Mutations in a minibinder against the lactose-specific EIIA component

The binder covers a mostly helical surface of the PTS system lactose-specific EIIA component from Bacillota. This surface runs from a loop with exposed nonpolar side chains, through a polar center, to a hydrophobic patch bordered by charged residues. All structures and outcomes described here are computed, and none is measured in a laboratory.

Target sequence: MVKKEEIQSMAFMIISYAGSSFDHFYKSIECARTGDFDSAEREMTLGKEDLKKAHESQTDMLSAETKNEDIPFSIIMTHAQDHLTMAILTERMAKEFVCLYRERGEDRKNG

Starting binder sequence: SINFYKLLQQPDGYDELEELVENIENPEEIAEELAEEIEEALEEGGSAASFYKAQFLRAALIIASFLIFIKKLRKRRSQ

Predicted starting complex, target first:
């Protein structure tokens, strides 16, 4: 049986990794905006690494159900899943922004 | 038929989802299948685990919707 403290601890871990990944994706956009695409790619990679850890934490929680372990309800875990969803979305949006900034830079060089 | 719950638990699951949306002729079918899996998870439910599974799948539906929208926008800009 999974204790409520354990599920809340998993939730805080997810929130921490998702938050760190979000920060990296945001920094990636900022780097691209200033034309520093090497740093933008480095920040994107770091964000993906943190996102993977948040993802693993969630799938570990989900696998406890497969092992016939009772999982208690916690609103903190629901909140953690929202954070993870936002981080995944931000990754995809950051990829779009970086792409747009590259196109802007190429257009300015050709102008 | 794709088992999205199993696919998305893989480390590269969201990259696979993106590839599916980009390559499928009618990507709205992905959103429809995800919605069906969410409904199935909720019908099995009554437990926190079923709810967390439904939330996990709902995240994928949100991301798929975004990817479909971006695909349409990219097509317009390239025209």

The 79-residue binder engages the target mainly through helix 4, which sets its Tyr52 against the loop end and its Ile63 and Phe66 on the hydrophobic patch. Helices 1 and 2 add further contacts. Each candidate is made from the running best, initially the starting design, and its mutations are kept only if it ranks higher.

The candidate F66Y/I70E ranks lower than the starting design. In helix 4, Tyr66 covers target Leu89, Arg92 and Met93 as phenylalanine does. Glu70, however, brings a negative charge near target Glu96, which loses its salt bridge to binder Arg74. Repulsion is a plausible cause, although the two mutations are not tested separately.

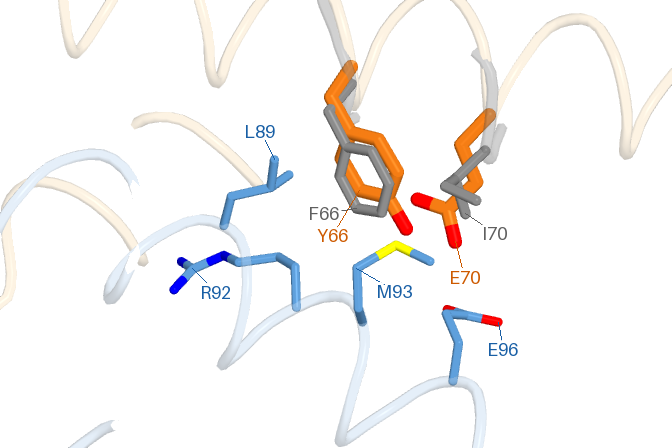
F66Y/I70E beside target Leu89, Arg92, Met93 and Glu96, with old side chains gray, new ones orange and target residues blue. These views use one predicted model apiece and draw its polar contacts as dashes; the text counts only contacts that most of the models share.

L8K/R74H ranks far lower. In the running best, Leu8 of helix 1 makes a backbone hydrogen bond to target His55, and Arg74 pairs with target Glu96. A mostly neutral histidine would be a poorer partner for glutamate, but the candidate cannot be placed reliably, so its contacts are unknown.

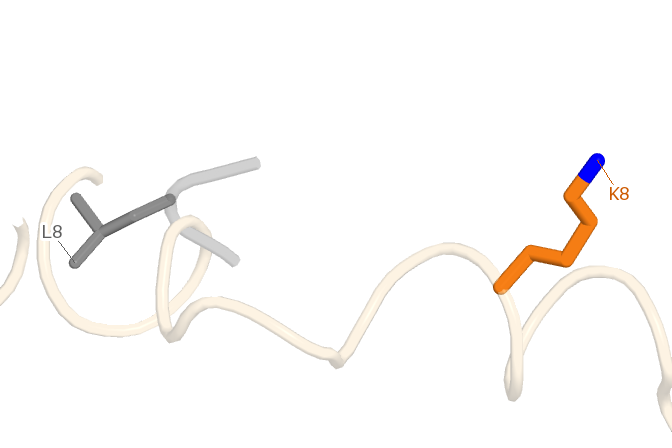
L8K, with the variant overlaid on the earlier design's pose.

With F66W/R74N, the design ranks lower. Trp66 retains the same partners on the hydrophobic patch, whereas the short, neutral Asn74 no longer reaches target Glu96. The salt bridge from binder Arg58 to target Asp82 also disappears, so lost charge pairing may contribute.

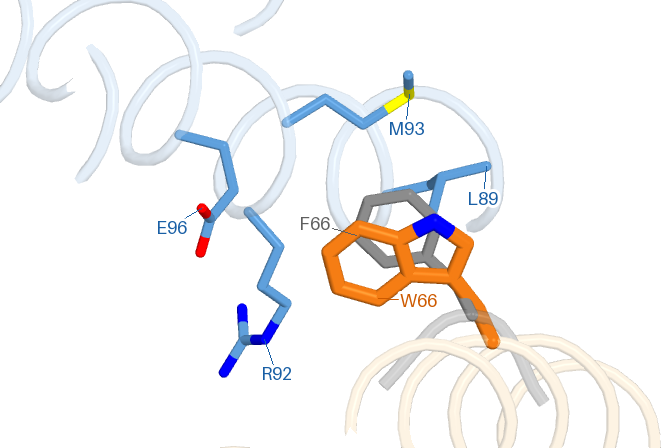
F66W beside target Leu89, Arg92, Met93 and Glu96.

Y52N/I63Y ranks far lower than the running best. The original Tyr52 nestles among target Met61, Ile71, Phe73, Met77 and Gln81 and hydrogen-bonds to the loop backbone at Pro72 and Ser74. Asparagine is probably too short to do both, while Tyr63 adds bulk where isoleucine meets target Ile88 and Leu89. No dependable model of the complex is available to check either idea.

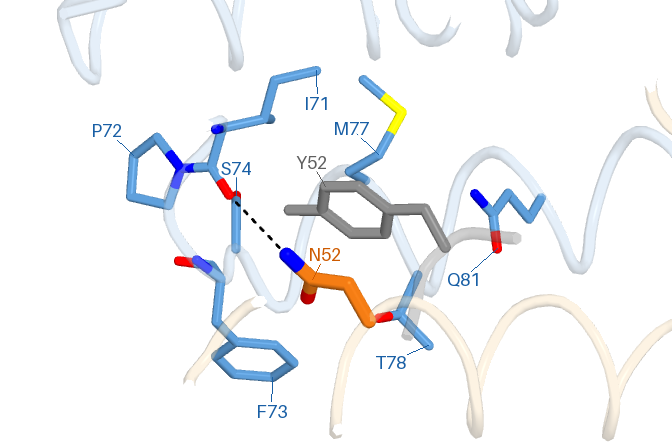
Y52N with target Ile71, Pro72, Phe73, Ser74, Met77 and Gln81.

The pair Q55L/I70Y ranks far lower. Both helix 4 positions gain contact, with Leu55 resting on target Thr78 and Gln81 and Tyr70 hydrogen-bonding to target Glu96. Yet binder Tyr14 and Phe66 lose interactions with target Arg92, and Tyr52 stops packing against target Gln81. The new contacts may come at the expense of more useful ones.

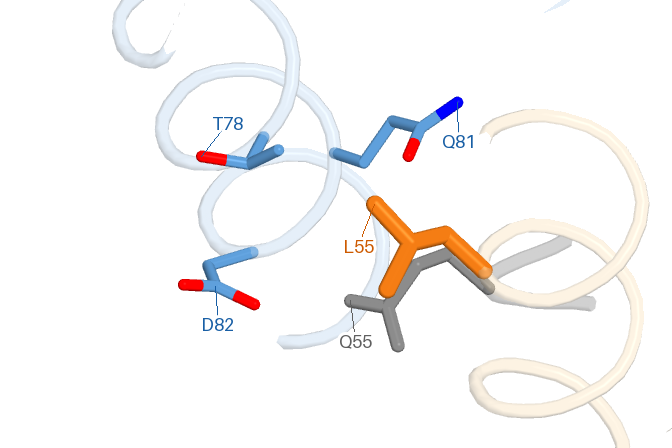
Q55L beside target Thr78, Gln81 and Asp82.

Q9H/F56T ranks lower. Position 9 in helix 1 shifts from target Thr59 to Leu62, and Thr56 in helix 4 only grazes target Gln58 and Leu62, where phenylalanine lies closely. Binder Tyr52 also loses contact with target Met61 and Gln81, which may outweigh gains at binder Tyr5 and Gln55.

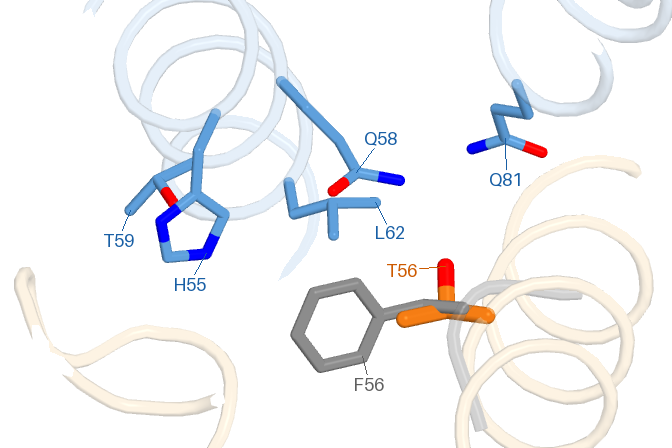
F56T near target Gln58, Leu62 and Gln81.

The candidate carrying F56Y/F66R ranks far lower. It adds a hydroxyl to one interface ring and replaces another with a positive side chain. Arginine would plausibly suit target Leu89, Met93 and the like-charged Arg92 poorly, but the binder's placement is too uncertain to show this.

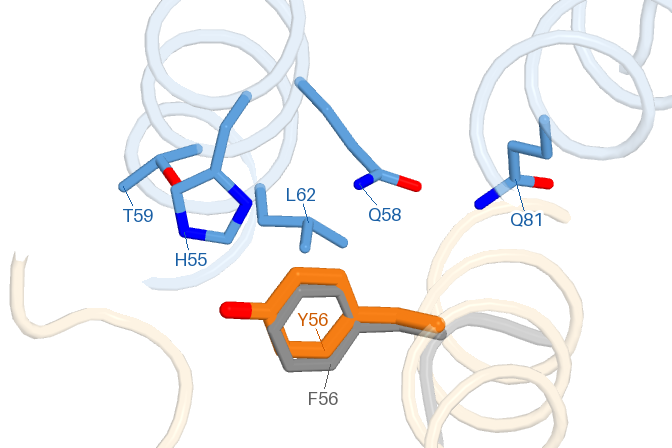
F56Y near target Gln58, Thr59 and Leu62.

E18D/I63K ranks about level, leaving the running best unchanged. The shorter Asp18 in helix 2 gives up salt bridges to target Arg92 and Lys95. Lys63 keeps target Ile88, presumably through its aliphatic stem, but loses Leu89. Binder Leu67 newly meets target Arg92, but other polar contacts are lost, so the contacts do not readily explain the tolerance.

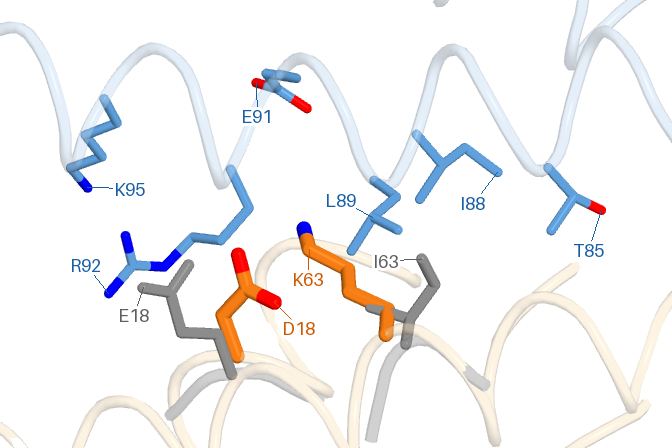
E18D/I63K with target Ile88, Leu89, Arg92 and Lys95.

E18Y/I62S ranks far lower. Tyr18 merely brushes target Arg92 and cannot replace the glutamate's salt bridges, while Ser62 in helix 4 loses the isoleucine's contact with target Thr85. Binder Tyr52 and Arg58 also lose contacts with target Gln81 and Asp82, respectively, suggesting a loosened center.

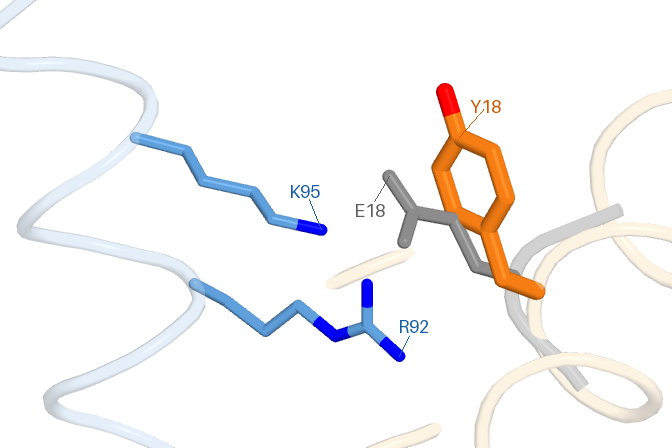
E18Y beside target Arg92 and Lys95.

With K53Q/A59K, the design ranks far lower. Within helix 4 of the running best, Lys53 scarcely reaches target Leu62, whereas Ala59 sits directly against target Thr85. Lysine may not fit where a methyl group does, though no trustworthy arrangement of the complex emerges.

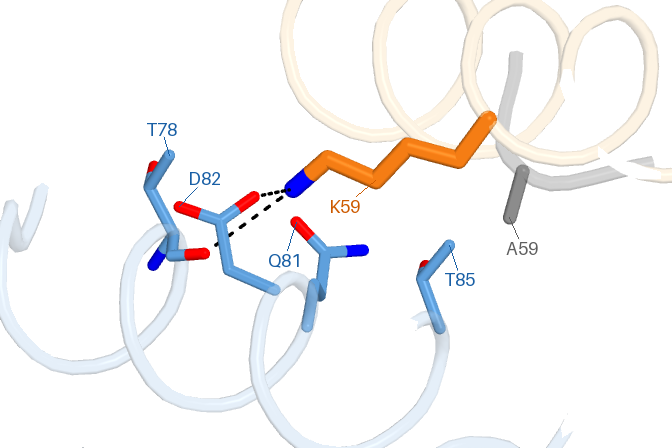
A59K with target Thr78, Gln81, Asp82 and Thr85.

Y5L/F56S ranks lower. Leu5 in helix 1 loses the tyrosine's marginal contact with target Leu62, and Ser56 only skims target Gln58 and Gln81. Binder Gln9 also leaves target Thr59, so the combined thinning of contacts along this helix may be responsible.

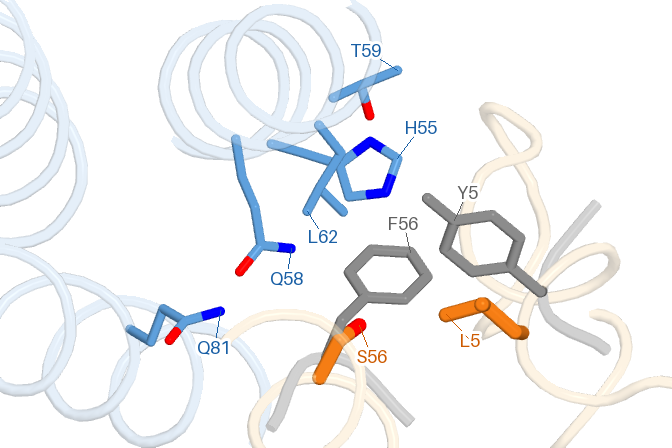
Y5L/F56S near target Gln58, Thr59, Leu62 and Gln81.

Q9L/Q55K ranks higher and becomes the running best. Leu9 keeps the contact with target Thr59 and extends it to the nonpolar Leu62. Where Gln55 hardly engages the polar center, Lys55 lies along target Thr78 and Gln81, hydrogen-bonds to the Thr78 backbone and forms a salt bridge with Asp82, replacing the one from binder Arg58. Both mutations match their surroundings chemically, and neither can be credited alone.

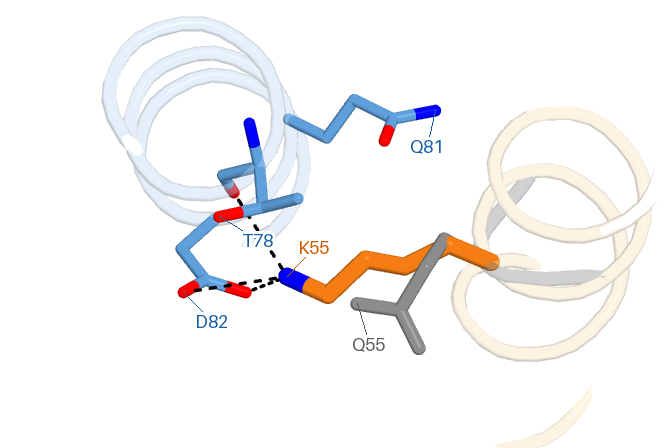
Q55K beside target Thr78, Gln81 and Asp82.

On this new background, D15Q/A48F/F56Q ranks far lower. Gln15 in helix 2 forfeits a salt bridge to target Arg92, and Gln56 keeps target Gln58 and Leu62 but not Thr59. Phe48 in helix 4 reaches target Pro72 as well as Phe73, while binder Phe51 loses its own contact with Phe73. Either the missing charge or crowding at the loop could matter.

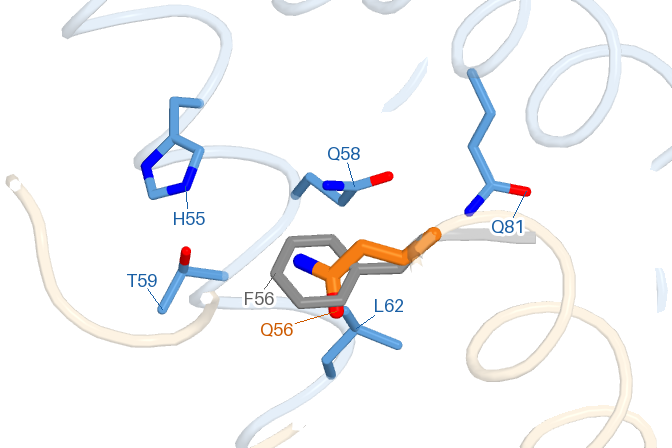
F56Q near target Gln58, Thr59 and Leu62.

Q10N/R76A leaves the ranking essentially unchanged and is not kept. Binder loop position 10 loses its backbone hydrogen bond to target His55, and position 76 in helix 4 has no lasting contact before or after. That hydrogen bond appears dispensable.

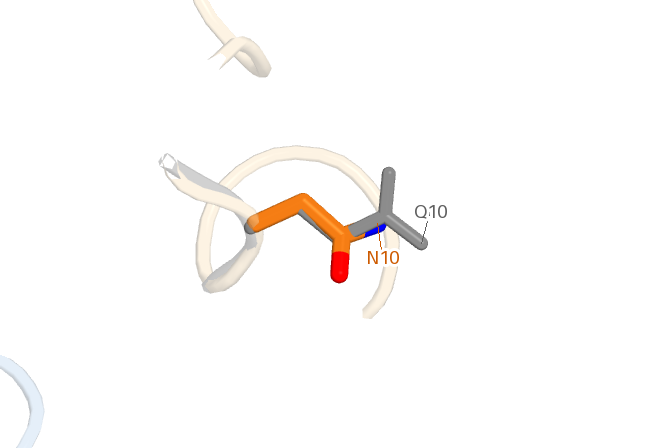
The binder mutation Q10N in close-up.

L9T/I63W ranks far lower. Thr9 holds target Thr59 but lets go of Leu62, and the bulky Trp63 lies on target Leu89 and Arg92 instead of Ile88 and Leu89. Binder Glu18 loses target Lys95 and binder Ile62 leaves target Thr85, consistent with a large ring disturbing its neighbors.

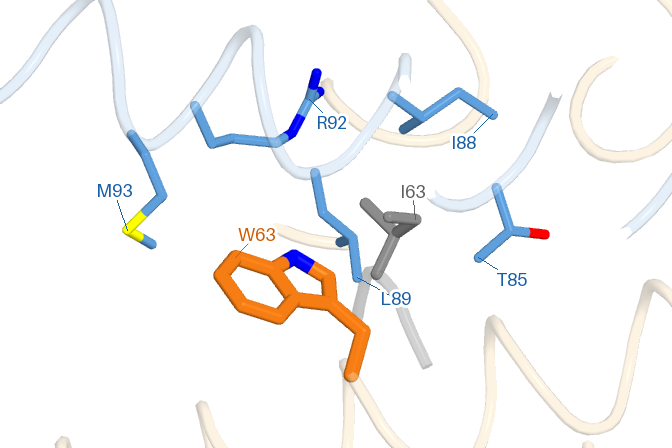
I63W among target Thr85, Ile88, Leu89, Arg92 and Met93.

The combination E18D/Y52Q ranks far lower. Asp18 still pairs with target Arg92, though not Lys95. Gln52 offers only a hydrogen bond to target Gln81 in place of the tyrosine's broad packing and its bonds to the loop. Since E18D is tolerated in an earlier combination, removal of Tyr52 is the likelier cause.

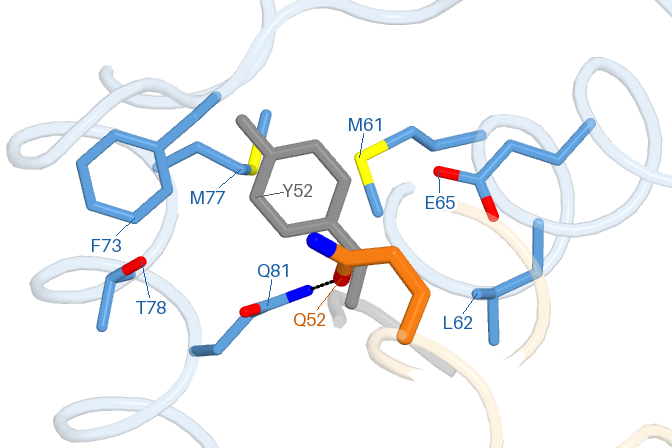
Y52Q with target Met61, Phe73, Met77, Thr78 and Gln81.

F56A/I70T ranks lower. Ala56 makes only glancing contact where phenylalanine covers target Gln58, Thr59 and Leu62. Thr70 loses the contact that Ile70 makes with target Glu96 in the running best, and the bridge from binder Arg74 to that glutamate goes too. Either site could account for the decline.

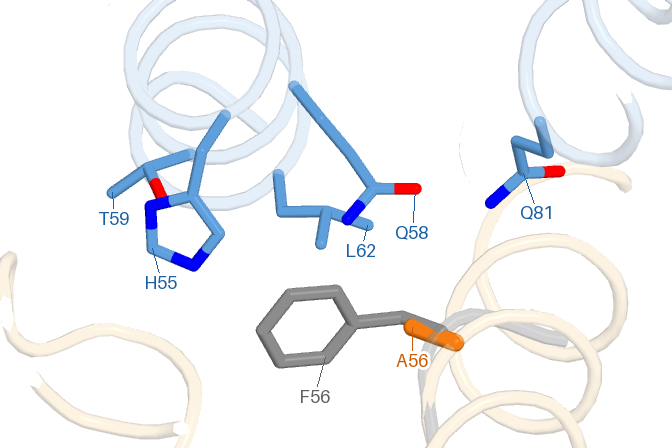
F56A near target Gln58, Thr59 and Leu62.

With L8H/A48F, the candidate ranks far lower. His8 acquires contacts with target Gln58, Gln81, Leu84 and Thr85, and position 48 moves from target Phe73 to Met61, Glu65 and Ile71. Binder Leu9 leaves target Thr59, and Tyr52 loses its backbone hydrogen bond to target Gln81. The binder seems to shift into a less favorable seat.

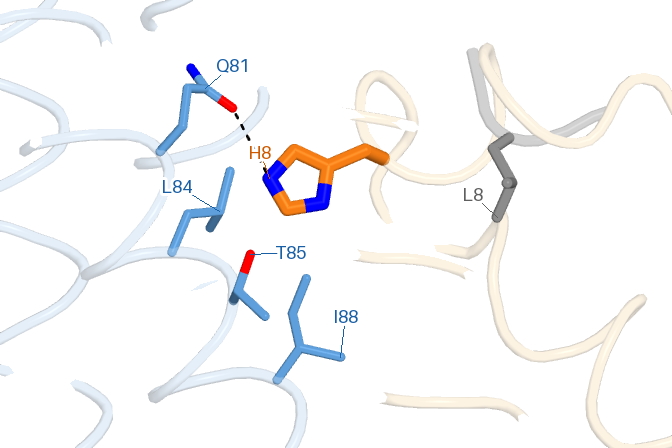
L8H with target Gln81, Leu84, Thr85 and Ile88, the old binder overlaid on the new pose.

F56V/A60G/K75E ranks higher and is carried forward. Val56 only grazes target Gln58, Leu62 and Gln81, and positions 60 and 75, also in helix 4, make no persistent target contact in either form. Binder Leu9 gains a backbone hydrogen bond to target Thr59 and Tyr14 settles against target His55, while binder Gln10 and Lys55 lose contacts with target His55 and Thr78, respectively. These exchanges do not clearly explain the gain or single out one mutation.

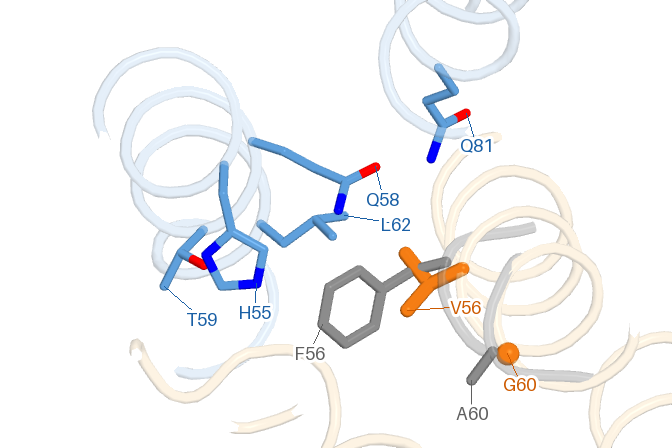
F56V/A60G near target His55, Gln58, Thr59, Leu62 and Gln81.

The best design overall therefore carries Q9L/Q55K/F56V/A60G/K75E. It ranks far higher than the starting design, and its interface is predicted with confidence.

Final binder sequence: SINFYKLLLQPDGYDELEELVENIENPEEIAEELAEEIEEALEEGGSAASFYKAKVLRAGLIIASFLIFIKKLRERRSQ

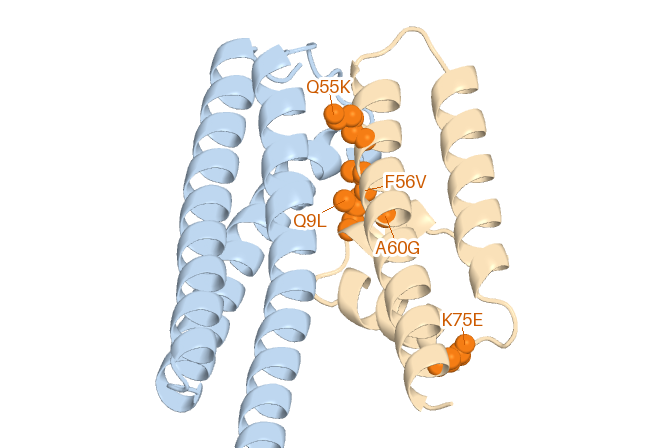
The final complex, with the target pale blue, the binder pale orange and side chains that differ from the start as orange spheres.

Because mutations are always tested together, preferences at single positions are inferences. The predictions favor tyrosine at binder position 52, where it both packs widely and hydrogen-bonds to the target loop. They also favor Lys55 opposite target Asp82, Leu9 against target Thr59 and Leu62, and small residues at binder positions 48 and 59. On the hydrophobic patch, the preferred binder keeps nonpolar Ile63 and Phe66, with acidic Asp15 and Glu18 facing the target's Arg92 and Lys95 region and basic Arg74 facing target Glu96. Position 56 need not be aromatic, although valine is the only replacement found in a higher-ranking candidate. The predictions disfavor replacing Tyr52, adding bulk at 48, 59 or 63, and placing an acid beside target Glu96, and they tend not to reward new contacts that pull Tyr52 away from target Gln81.